The target is a KANL3/Tex30 alpha/beta hydrolase-like domain-containing protein from Acidobacteriota.

Target sequence: MQSSSDTSPLRTIETLRGPAGRLEALLNAGQPDAPYAALVCHPHPLGGGTMHNKVVYHTAKAFQSLGLPVLRFNFRGTGLSEGEHDHGRGEQDDVRAALDWLQNEFSRPILFAGFSFGSFVGLRVCCGDARVRGLVGLGLPVHAEGRDYSYEFLRECPQPKLFISGTRDQYGPQEQVTAVIANAKPPAELVWIEDADHFFVGKLDQVRDAIAEWTNANFF

Starting minibinder sequence: REERDLRAFGKVFAIFMKDTPSPSDLTESDMEDLRDLLRNLFIARGYNDEEIERAYREFLRIIFR

Folding the sequences together gives this model.
């Protein structure tokens, strides 16, 4: 560990299991009295997505800066996680397993964030889960990996929601993402990162700060 | 074992470098993030601090050769 006082101990989690088997996972420990625990989901493995993706890493840092324990994991078939990629279907059960794990470990309400594919899969699960009290969607895709992404479930999604996207994101063009969020059940906030691409290259400090500020304002 | 995991980190690095022309264009902040990301991966794979430091030196040697 660096000599900096801003990092919590990291530990490997060997007890996270979904229907496809063991899921590789990493936990940043939080403050003992943290009022929430956080879950962060990674983007599509075909784009090289793992829990070590830099957007995922900075998102975890945002929640960690507020003292929250943060779970990251690899979806089925990614890294050392068992099973095979299932195109957003079985991955929903992986998210459910991660939520169960967090509930058992911390017995606290959960804040969710996901990037790209991970935002779609996780939002779909978390909107229907009363244990989750806040949602962050990063780089929401509309068309990517040869498929269209549908967000009709957001119309009935009661939790406070933050969406962050880049104005140059080819997978989530500004007009289309705005339309998706306009149809979401309030409260929903949409933040644009000017001149940012899908991976927020050069802009991750802005993304991290927006997550931390919104989370602090709404849940602290 | 170490070579496999350093190759896994190579994939993380490739995504990190998207739209960055060369390792010589990385800022100090970028280098801090890369060091942390390598540490995160190697901790997840069971490595100790000495092994992680060695892996990071090898990574730097590869990308700045």
């Amino acid at each position: 560990m660096q000599s900096s006082s801003d990092t919590s101990p990291l530990r490997t989690i060997e007890t996270l299991r979904g229907p496809a088997g063991r899921l590789e996972a990493l936990l940043n420990a939080g403050q003992p009295d943290a009022p929430y625990a956080a879950l962060v989901c990674h983007p599509h493995p075909l784009g090289g997505g793992t829990m070590h993706n830099k957007v995922v890493y900075h998102t975890a840092k945002a929640f960690q800066s507020l003292g929250l324990p943060v779970l990251r994991f690899n979806f089925r078939g990614t890294g050392l996680s068992e099973g095979e990629h299932d195109h957003g279907r079985g991955e929903q059960d992986d998210v459910r397993a991660a939520l169960d794990w967090l509930q058992n470990e911390f017995s606290r309400p959960i804040l969710f964030a996901g990037f790209s594919f991970g935002s779609f899969v996780g939002l779909r699960v978390c909107c229907g889960d009363a244990r989750v009290r806040g949602l962050v969607g990063l780089g929401l895709p509309v068309h990517a990996e040869g498929r269209d992404y549908s967000y009709e479930f957001l119309r009935e999604c009661p939790q406070p929601k933050l969406f962050i996207s880049g104005t140059r994101d080819q997978y989530g063009p500004q007009e289309q993402v705005t339309a998706v969020i306009a149809n979401a059940k309030p409260p929903a906030e949409l933040v644009w990162i000017e001149d940012a691409d899908h991976f927020f290259v050069g802009k991750l400090d802005q993304v991290r700060d927006a997550i931390a500020e919104w989370t602090n304002a709404n849940f602290f | 074992r170490e070579e496999r995991d350093l190759r896994a980190f190579g994939k993380v690095f490739a995504i990190f470098m998207k739209d960055t022309p060369s390792p010589s264009d990385l800022t100090e902040s970028d280098m801090e993030d890369l060091r942390d990301l390598l540490r995160n991966l190697f901790i997840a794979r069971g490595y100790n601090d000495e092994e992680i430091e060695r892996a990071y030196r090898e990574f730097l040697r590869i990308i700045f050769r």

The structures and binding effects described here may be plausible, but all are computed and none is measured.

The first variant puts glycine in place of the binder's Asp19 and phenylalanine in place of its Leu41. Asp19, in the loop, rests against target Val201 near the like charge of Asp197, while Leu41, in helix 2, touches target His52. The pair brings a predicted gain and becomes the reference, the design against which new mutations are made and judged. Gly19 only grazes Val201 and Phe41 keeps the His52 contact, while binder Ala44 trades a backbone hydrogen bond to target Thr12 for contact with Leu26. Relief of charge repulsion and aromatic packing on histidine could each contribute.

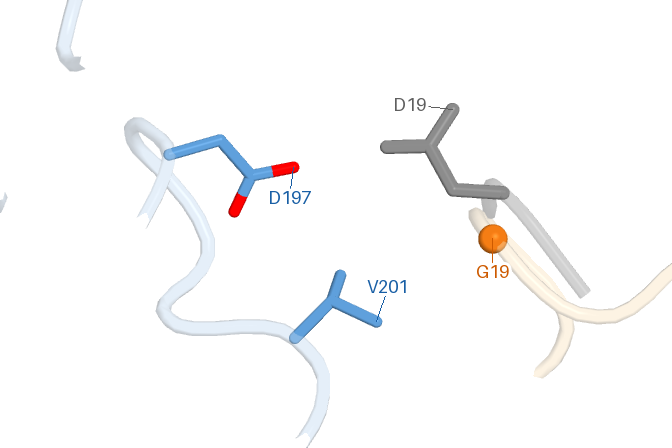
Glycine in place of Asp19 beside target Asp197 and Val201, with the old side chain gray, the new residue orange and target residues blue. These views use one predicted model apiece and draw its polar contacts as dashes; the text follows the consensus of the predictions, so the two can differ.

Tyrosine goes in place of Arg45, a helix 2 residue that leans on target Leu80. The result is a large predicted loss, and arginine stays. The model cannot place this variant reliably on the target. Arginine's charge may matter, since it pairs with target Glu24 in the starting design.

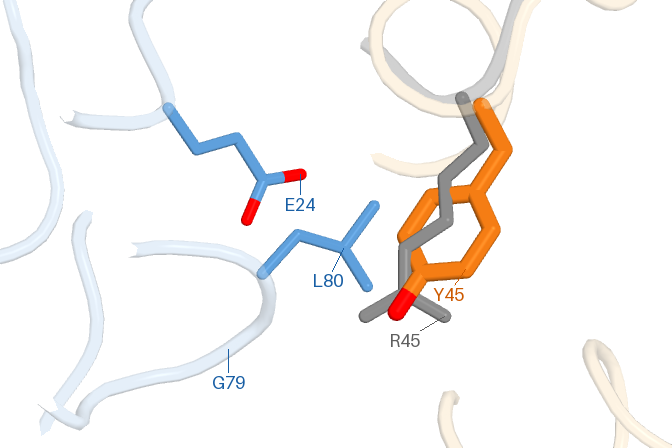
Tyrosine in place of Arg45, overlaid on the reference pose near target Glu24, Gly79 and Leu80.

Another variant has glutamine in place of Arg45, again changing the side chain against target Leu80. It is computed to be strongly unfavorable and is set aside. No dependable binding geometry emerges, suggesting that a flexible polar group cannot stand in for arginine's reach or charge.

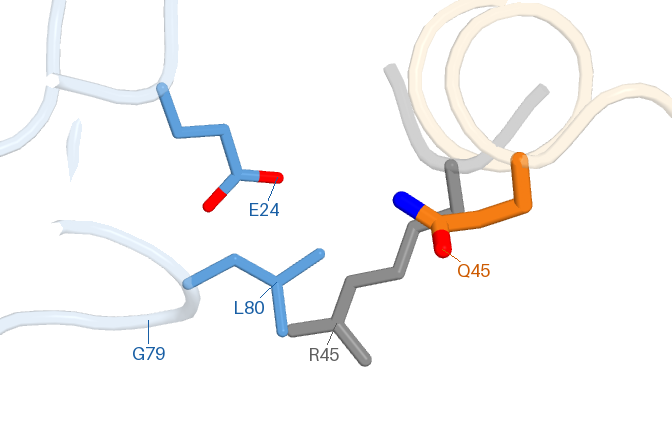
Glutamine in place of Arg45, overlaid on the reference pose near target Glu24, Gly79 and Leu80.

Helix 2 next takes asparagine in place of Phe41, which touches target His52, and arginine in place of Ala44, which touches target Glu24 and Leu26. A large predicted loss leaves the reference unchanged. The binder's placement becomes uncertain. Either removing a hydrophobic partner for His52 or crowding a long, charged side chain against Leu26 could be responsible.

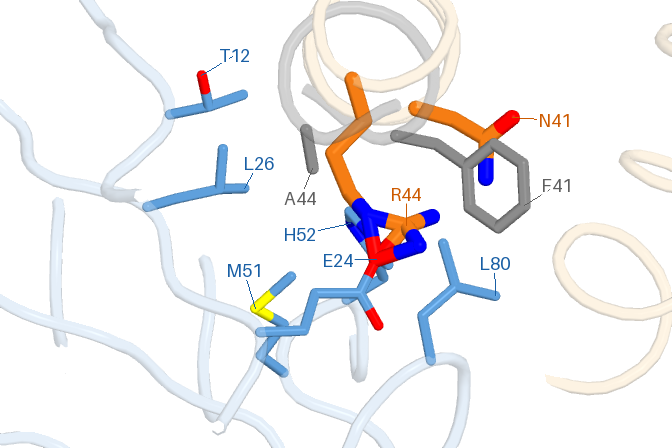
Arginine in place of Ala44 and asparagine in place of Phe41, with target Glu24, Leu26, Met51 and His52.

In helix 1, glutamate goes in place of Ile15, which lies against target Gly48. This mutation is computed to be favorable and enters the reference. Glu15 keeps that contact and adds a hydrogen bond to target Asn53, while binder Lys18 gains one to the backbone of target Gly47. Other contacts shift too: binder Asp33 loses its salt bridge to target Lys61, and binder Asn40 its hydrogen bond to target Arg72. A polar side chain probably suits this target loop because it can satisfy groups that isoleucine cannot.

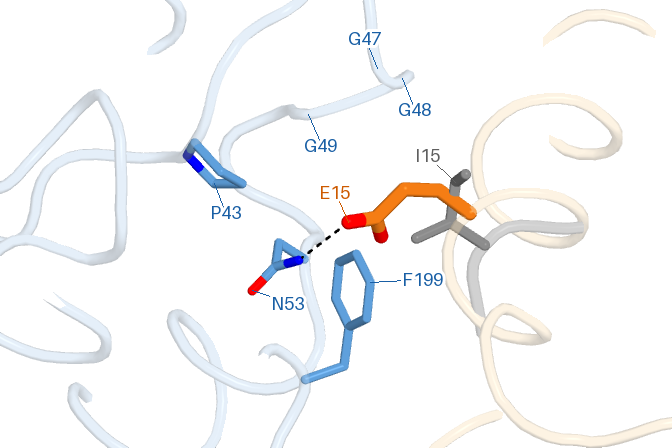
Glutamate in place of Ile15, with target Gly47, Gly48, Asn53 and Phe199.

The binder's loop receives leucine in place of Lys18 and serine in place of Gly19. The lysine bonds to the backbone of target Gly47 and lies along Phe199, while the glycine just brushes target Asp197 and Val201. The outcome is a predicted loss, so neither is kept. Leu18 retains the Phe199 contact but cannot bond to Gly47. That may outweigh the hydrogen bonds gained, including one from Ser19 to Asp197, although giving up glycine's flexibility could also cost something.

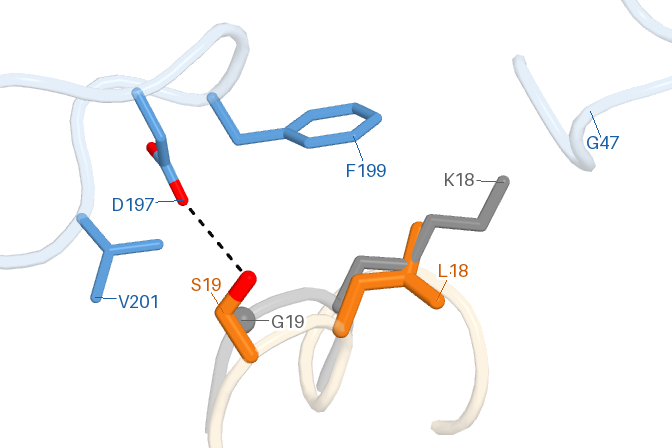
Leucine in place of Lys18 and serine in place of Gly19, with target Gly47, Asp197, Phe199 and Val201.

Tyrosine in place of Phe16 alters a helix 1 residue that rests on target Lys54 and hydrogen-bonds to it through the binder's backbone. Predicted binding is essentially unchanged, and the reference keeps phenylalanine. Tyr16 makes the same contacts, so its hydroxyl appears to add little.

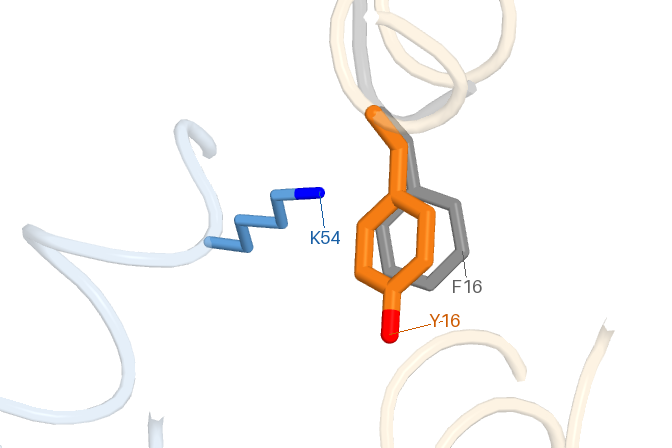
Tyrosine in place of Phe16, beside target Lys54.

One variant combines lysine in place of Glu15, tyrosine in place of Phe16, threonine in place of Asp36 and glutamine in place of Arg39. In helix 1, Glu15 meets target Gly48 and Asn53, and Phe16 meets target Lys54. In helix 2, Asp36 hydrogen-bonds to target Tyr57, while Arg39 has no lasting partner. The set is computed to be strongly unfavorable and is dropped. Its modelled complex is too uncertain to interpret. Since Tyr16 alone is neutral, the charge reversal at 15 and the removal of Asp36 are likelier causes, though neither is isolated.

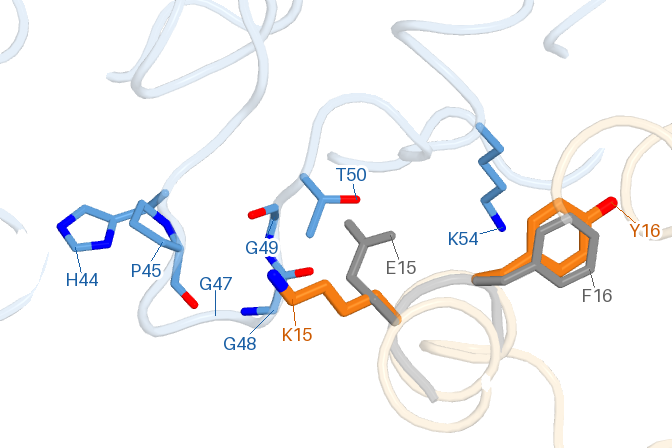
Lysine in place of Glu15 and tyrosine in place of Phe16, overlaid on the reference pose near target Gly47, Gly48 and Lys54.

Asparagine goes in place of Glu15, the binder's partner for target Gly48 and Asn53. The computed effect is about neutral, and glutamate remains. Asn15 preserves both contacts, including the Asn53 hydrogen bond, and also bonds to the backbone of target Gly47. This suggests that hydrogen bonding matters more here than negative charge.

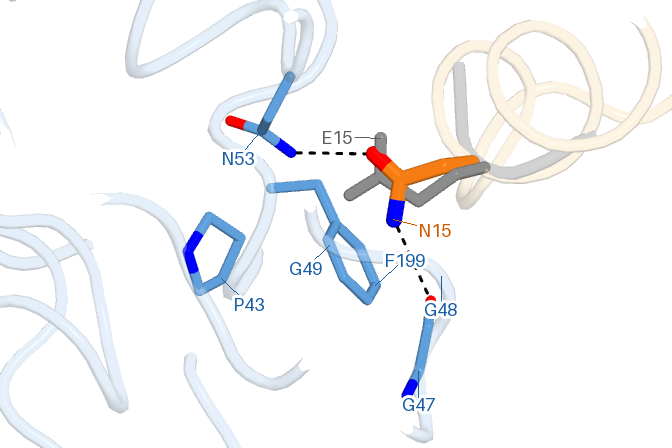
Asparagine in place of Glu15, with target Gly47, Gly48 and Asn53.

The next variant has glutamate in place of Phe16, which lies on target Lys54, and tryptophan in place of Lys18, which engages target Gly47 and Phe199. The predicted loss is large, and both mutations are discarded. Glu16 hydrogen-bonds to target Asn53 and the Lys54 backbone, while binder Glu15 loses its own bond to Asn53. Trp18 touches Phe199 without bonding to Gly47, and binder Val12 leaves target His52. The adjacent glutamates may compete for one partner, so that new bonds displace existing ones.

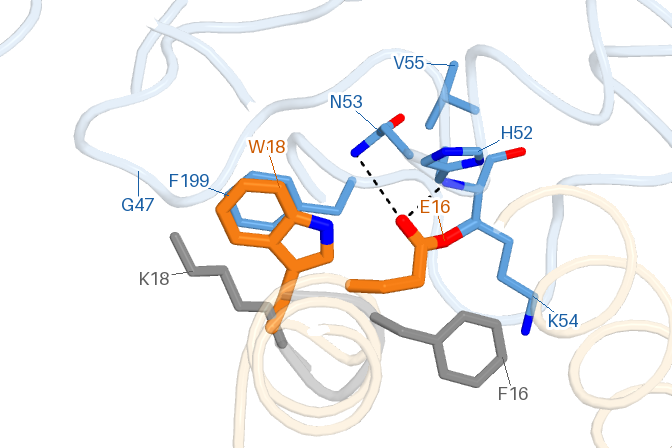
Glutamate in place of Phe16 and tryptophan in place of Lys18, with target Gly47, Asn53, Lys54 and Phe199.

Glutamate in place of Asn40 changes a helix 2 residue whose only steady contact in the reference is target Leu10. A predicted gain makes this the new reference. Glu40 still touches Leu10, reaches target Tyr57 and forms a salt bridge with target Arg72, although binder Asp33 slips off Tyr57. The longer, negatively charged side chain is probably a better match for the arginine.

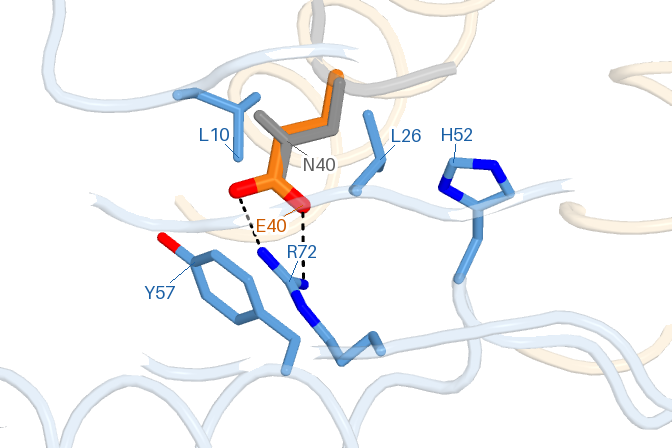
Glutamate in place of Asn40, with target Leu10, Tyr57 and Arg72.

Valine in place of Gly19 and tyrosine in place of Thr20 come together with tyrosine in place of Asp33 and leucine in place of Asp36. The two loop residues only skim the target around Val201, whereas the helix 2 aspartates hydrogen-bond to target His58 and Tyr57, respectively. This combination is computed to be highly unfavorable, and the reference stands. With no trustworthy placement to inspect, plausible causes include the missing aspartate bonds and added bulk in the loop.

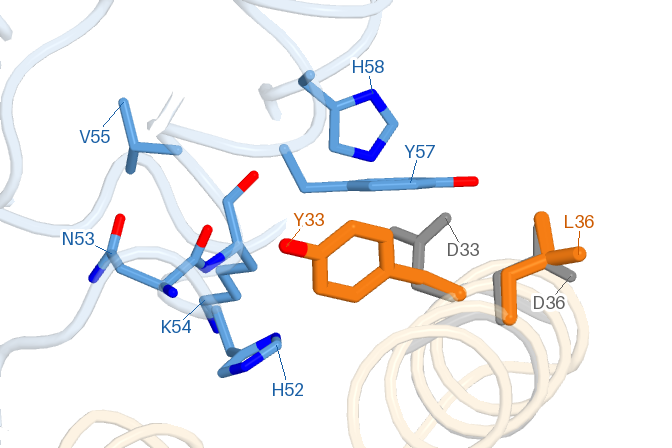
Tyrosine in place of Asp33 and leucine in place of Asp36, overlaid on the reference pose near target Lys54, Tyr57 and His58.

Phenylalanine goes in place of Val12 in helix 1, and isoleucine in place of Leu37 in helix 2. Both original residues touch target His52, and Leu37 also meets target Lys54 and Tyr57. The pair gives a predicted loss and is not carried forward. The new side chains have the same partners as the old, so the contacts do not explain the result.

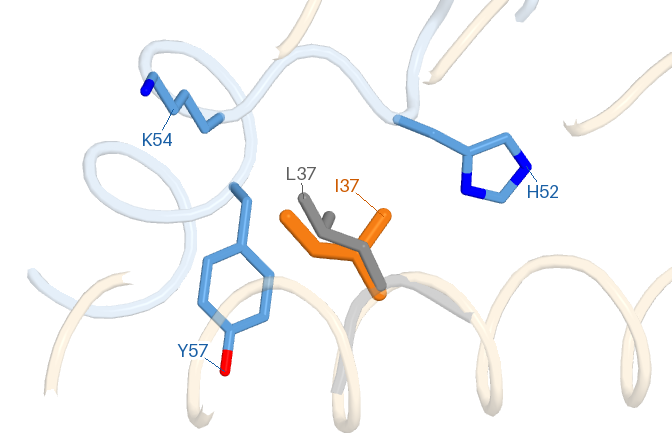
Isoleucine in place of Leu37, with target His52, Lys54 and Tyr57.

A loop variant carries tyrosine in place of Lys18, the partner of target Gly47 and Phe199, and serine in place of Thr20, which grazes target Val201. It is computed to be unfavorable, so the loop stays as it is. Tyr18 keeps the Phe199 contact without the Gly47 bond, and Ser20 has no stable contact. Every variant replacing Lys18 loses that bond, which suggests it is valuable, though each also carries a second mutation.

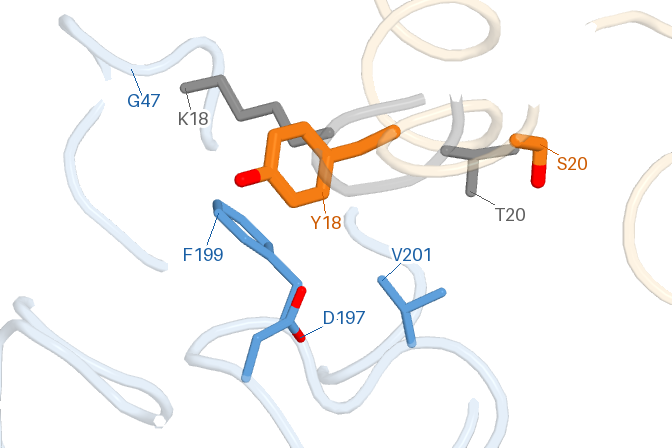
Tyrosine in place of Lys18 and serine in place of Thr20, with target Gly47, Phe199 and Val201.

Another combination puts glutamate in place of Pro21, isoleucine in place of Leu37, phenylalanine in place of Ile43 and methionine in place of Ala44. Pro21, in the loop, has no regular target partner. Along helix 2, Leu37 touches target His52, Lys54 and Tyr57, Ile43 touches target Leu10, and Ala44 touches target Leu26. Together they yield a predicted gain, and all four join the reference. Phe43 spreads across target Leu10, Arg11 and Leu26, and Met44 reaches target Glu24, Ala25, Leu26 and Met51. Glu21 and Ile37 add no contacts, and binder Arg45 loses a salt bridge to target Glu24. Broader hydrophobic packing is a reasonable explanation, but no single mutation can take the credit.

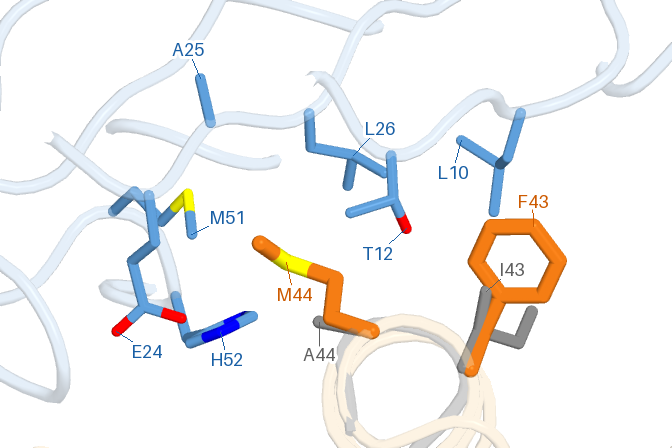
Methionine in place of Ala44 and phenylalanine in place of Ile43, with target Leu10, Glu24, Ala25, Leu26 and Met51.

Serine in place of Met44 shortens the binder side chain that touches target Glu24, Ala25, Leu26 and Met51. There is no clear predicted change, and methionine is retained. Ser44 touches only Leu26 and some packing elsewhere lapses, but binder Arg45 regains its salt bridge to Glu24. These effects may offset each other, or methionine's extra contacts may simply be worth little.

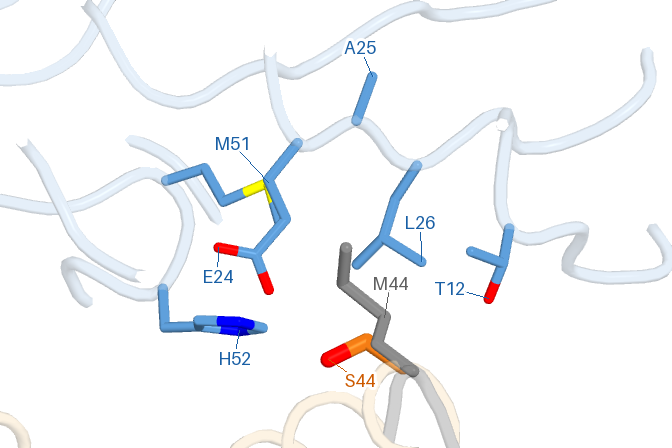
Serine in place of Met44, with target Glu24, Ala25, Leu26 and Met51.

The best design overall carries Glu15, Gly19, Glu21, Ile37, Glu40, Phe41, Phe43 and Met44. It shows a large predicted gain over the start, with a confidently modelled interface.

Final sequence: REERDLRAFGKVFAEFMKGTESPSDLTESDMEDLRDILREFFFMRGYNDEEIERAYREFLRIIFR

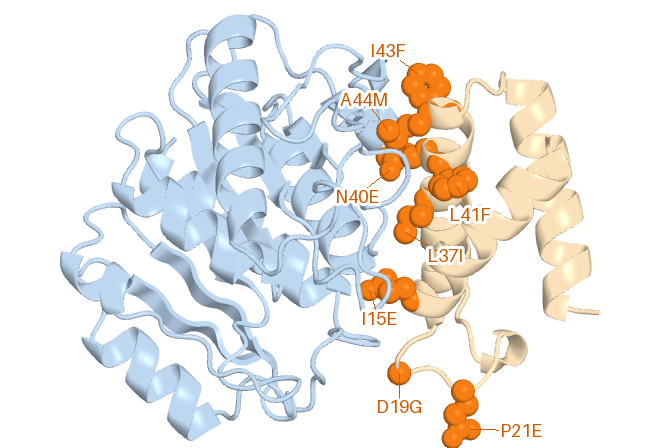
The whole final complex, with the target pale blue, the binder pale orange and side chains that differ from the start as orange spheres.

Against this target, the predictions favor a binder that combines specific polar contacts with hydrophobic packing. The clearest evidence, from single mutations, supports a hydrogen-bonding glutamate or asparagine at binder position 15 for target Asn53, glutamate at 40 for target Arg72, and arginine at 45 beside target Leu80 and Glu24. Position 16 accepts phenylalanine or tyrosine against target Lys54, and position 44 accepts methionine or serine.

With less certainty, the combined mutations favor lysine at 18 for target Gly47 and Phe199, glycine at 19 near target Asp197, and aspartates at 33 and 36 for target His58 and Tyr57. The best model also surrounds target His52 with hydrophobic side chains at 12, 37 and 41, and lays phenylalanine at 43 over target Leu10 and Leu26.

The predictions argue most directly against tyrosine or glutamine at 45. They also suggest caution with lysine at 15, an acid at 16 or 19, a bulky ring at 12, asparagine at 41 together with arginine at 44, and hydrophobic or aromatic replacements for the hydrogen-bonding residues at 18, 33 and 36.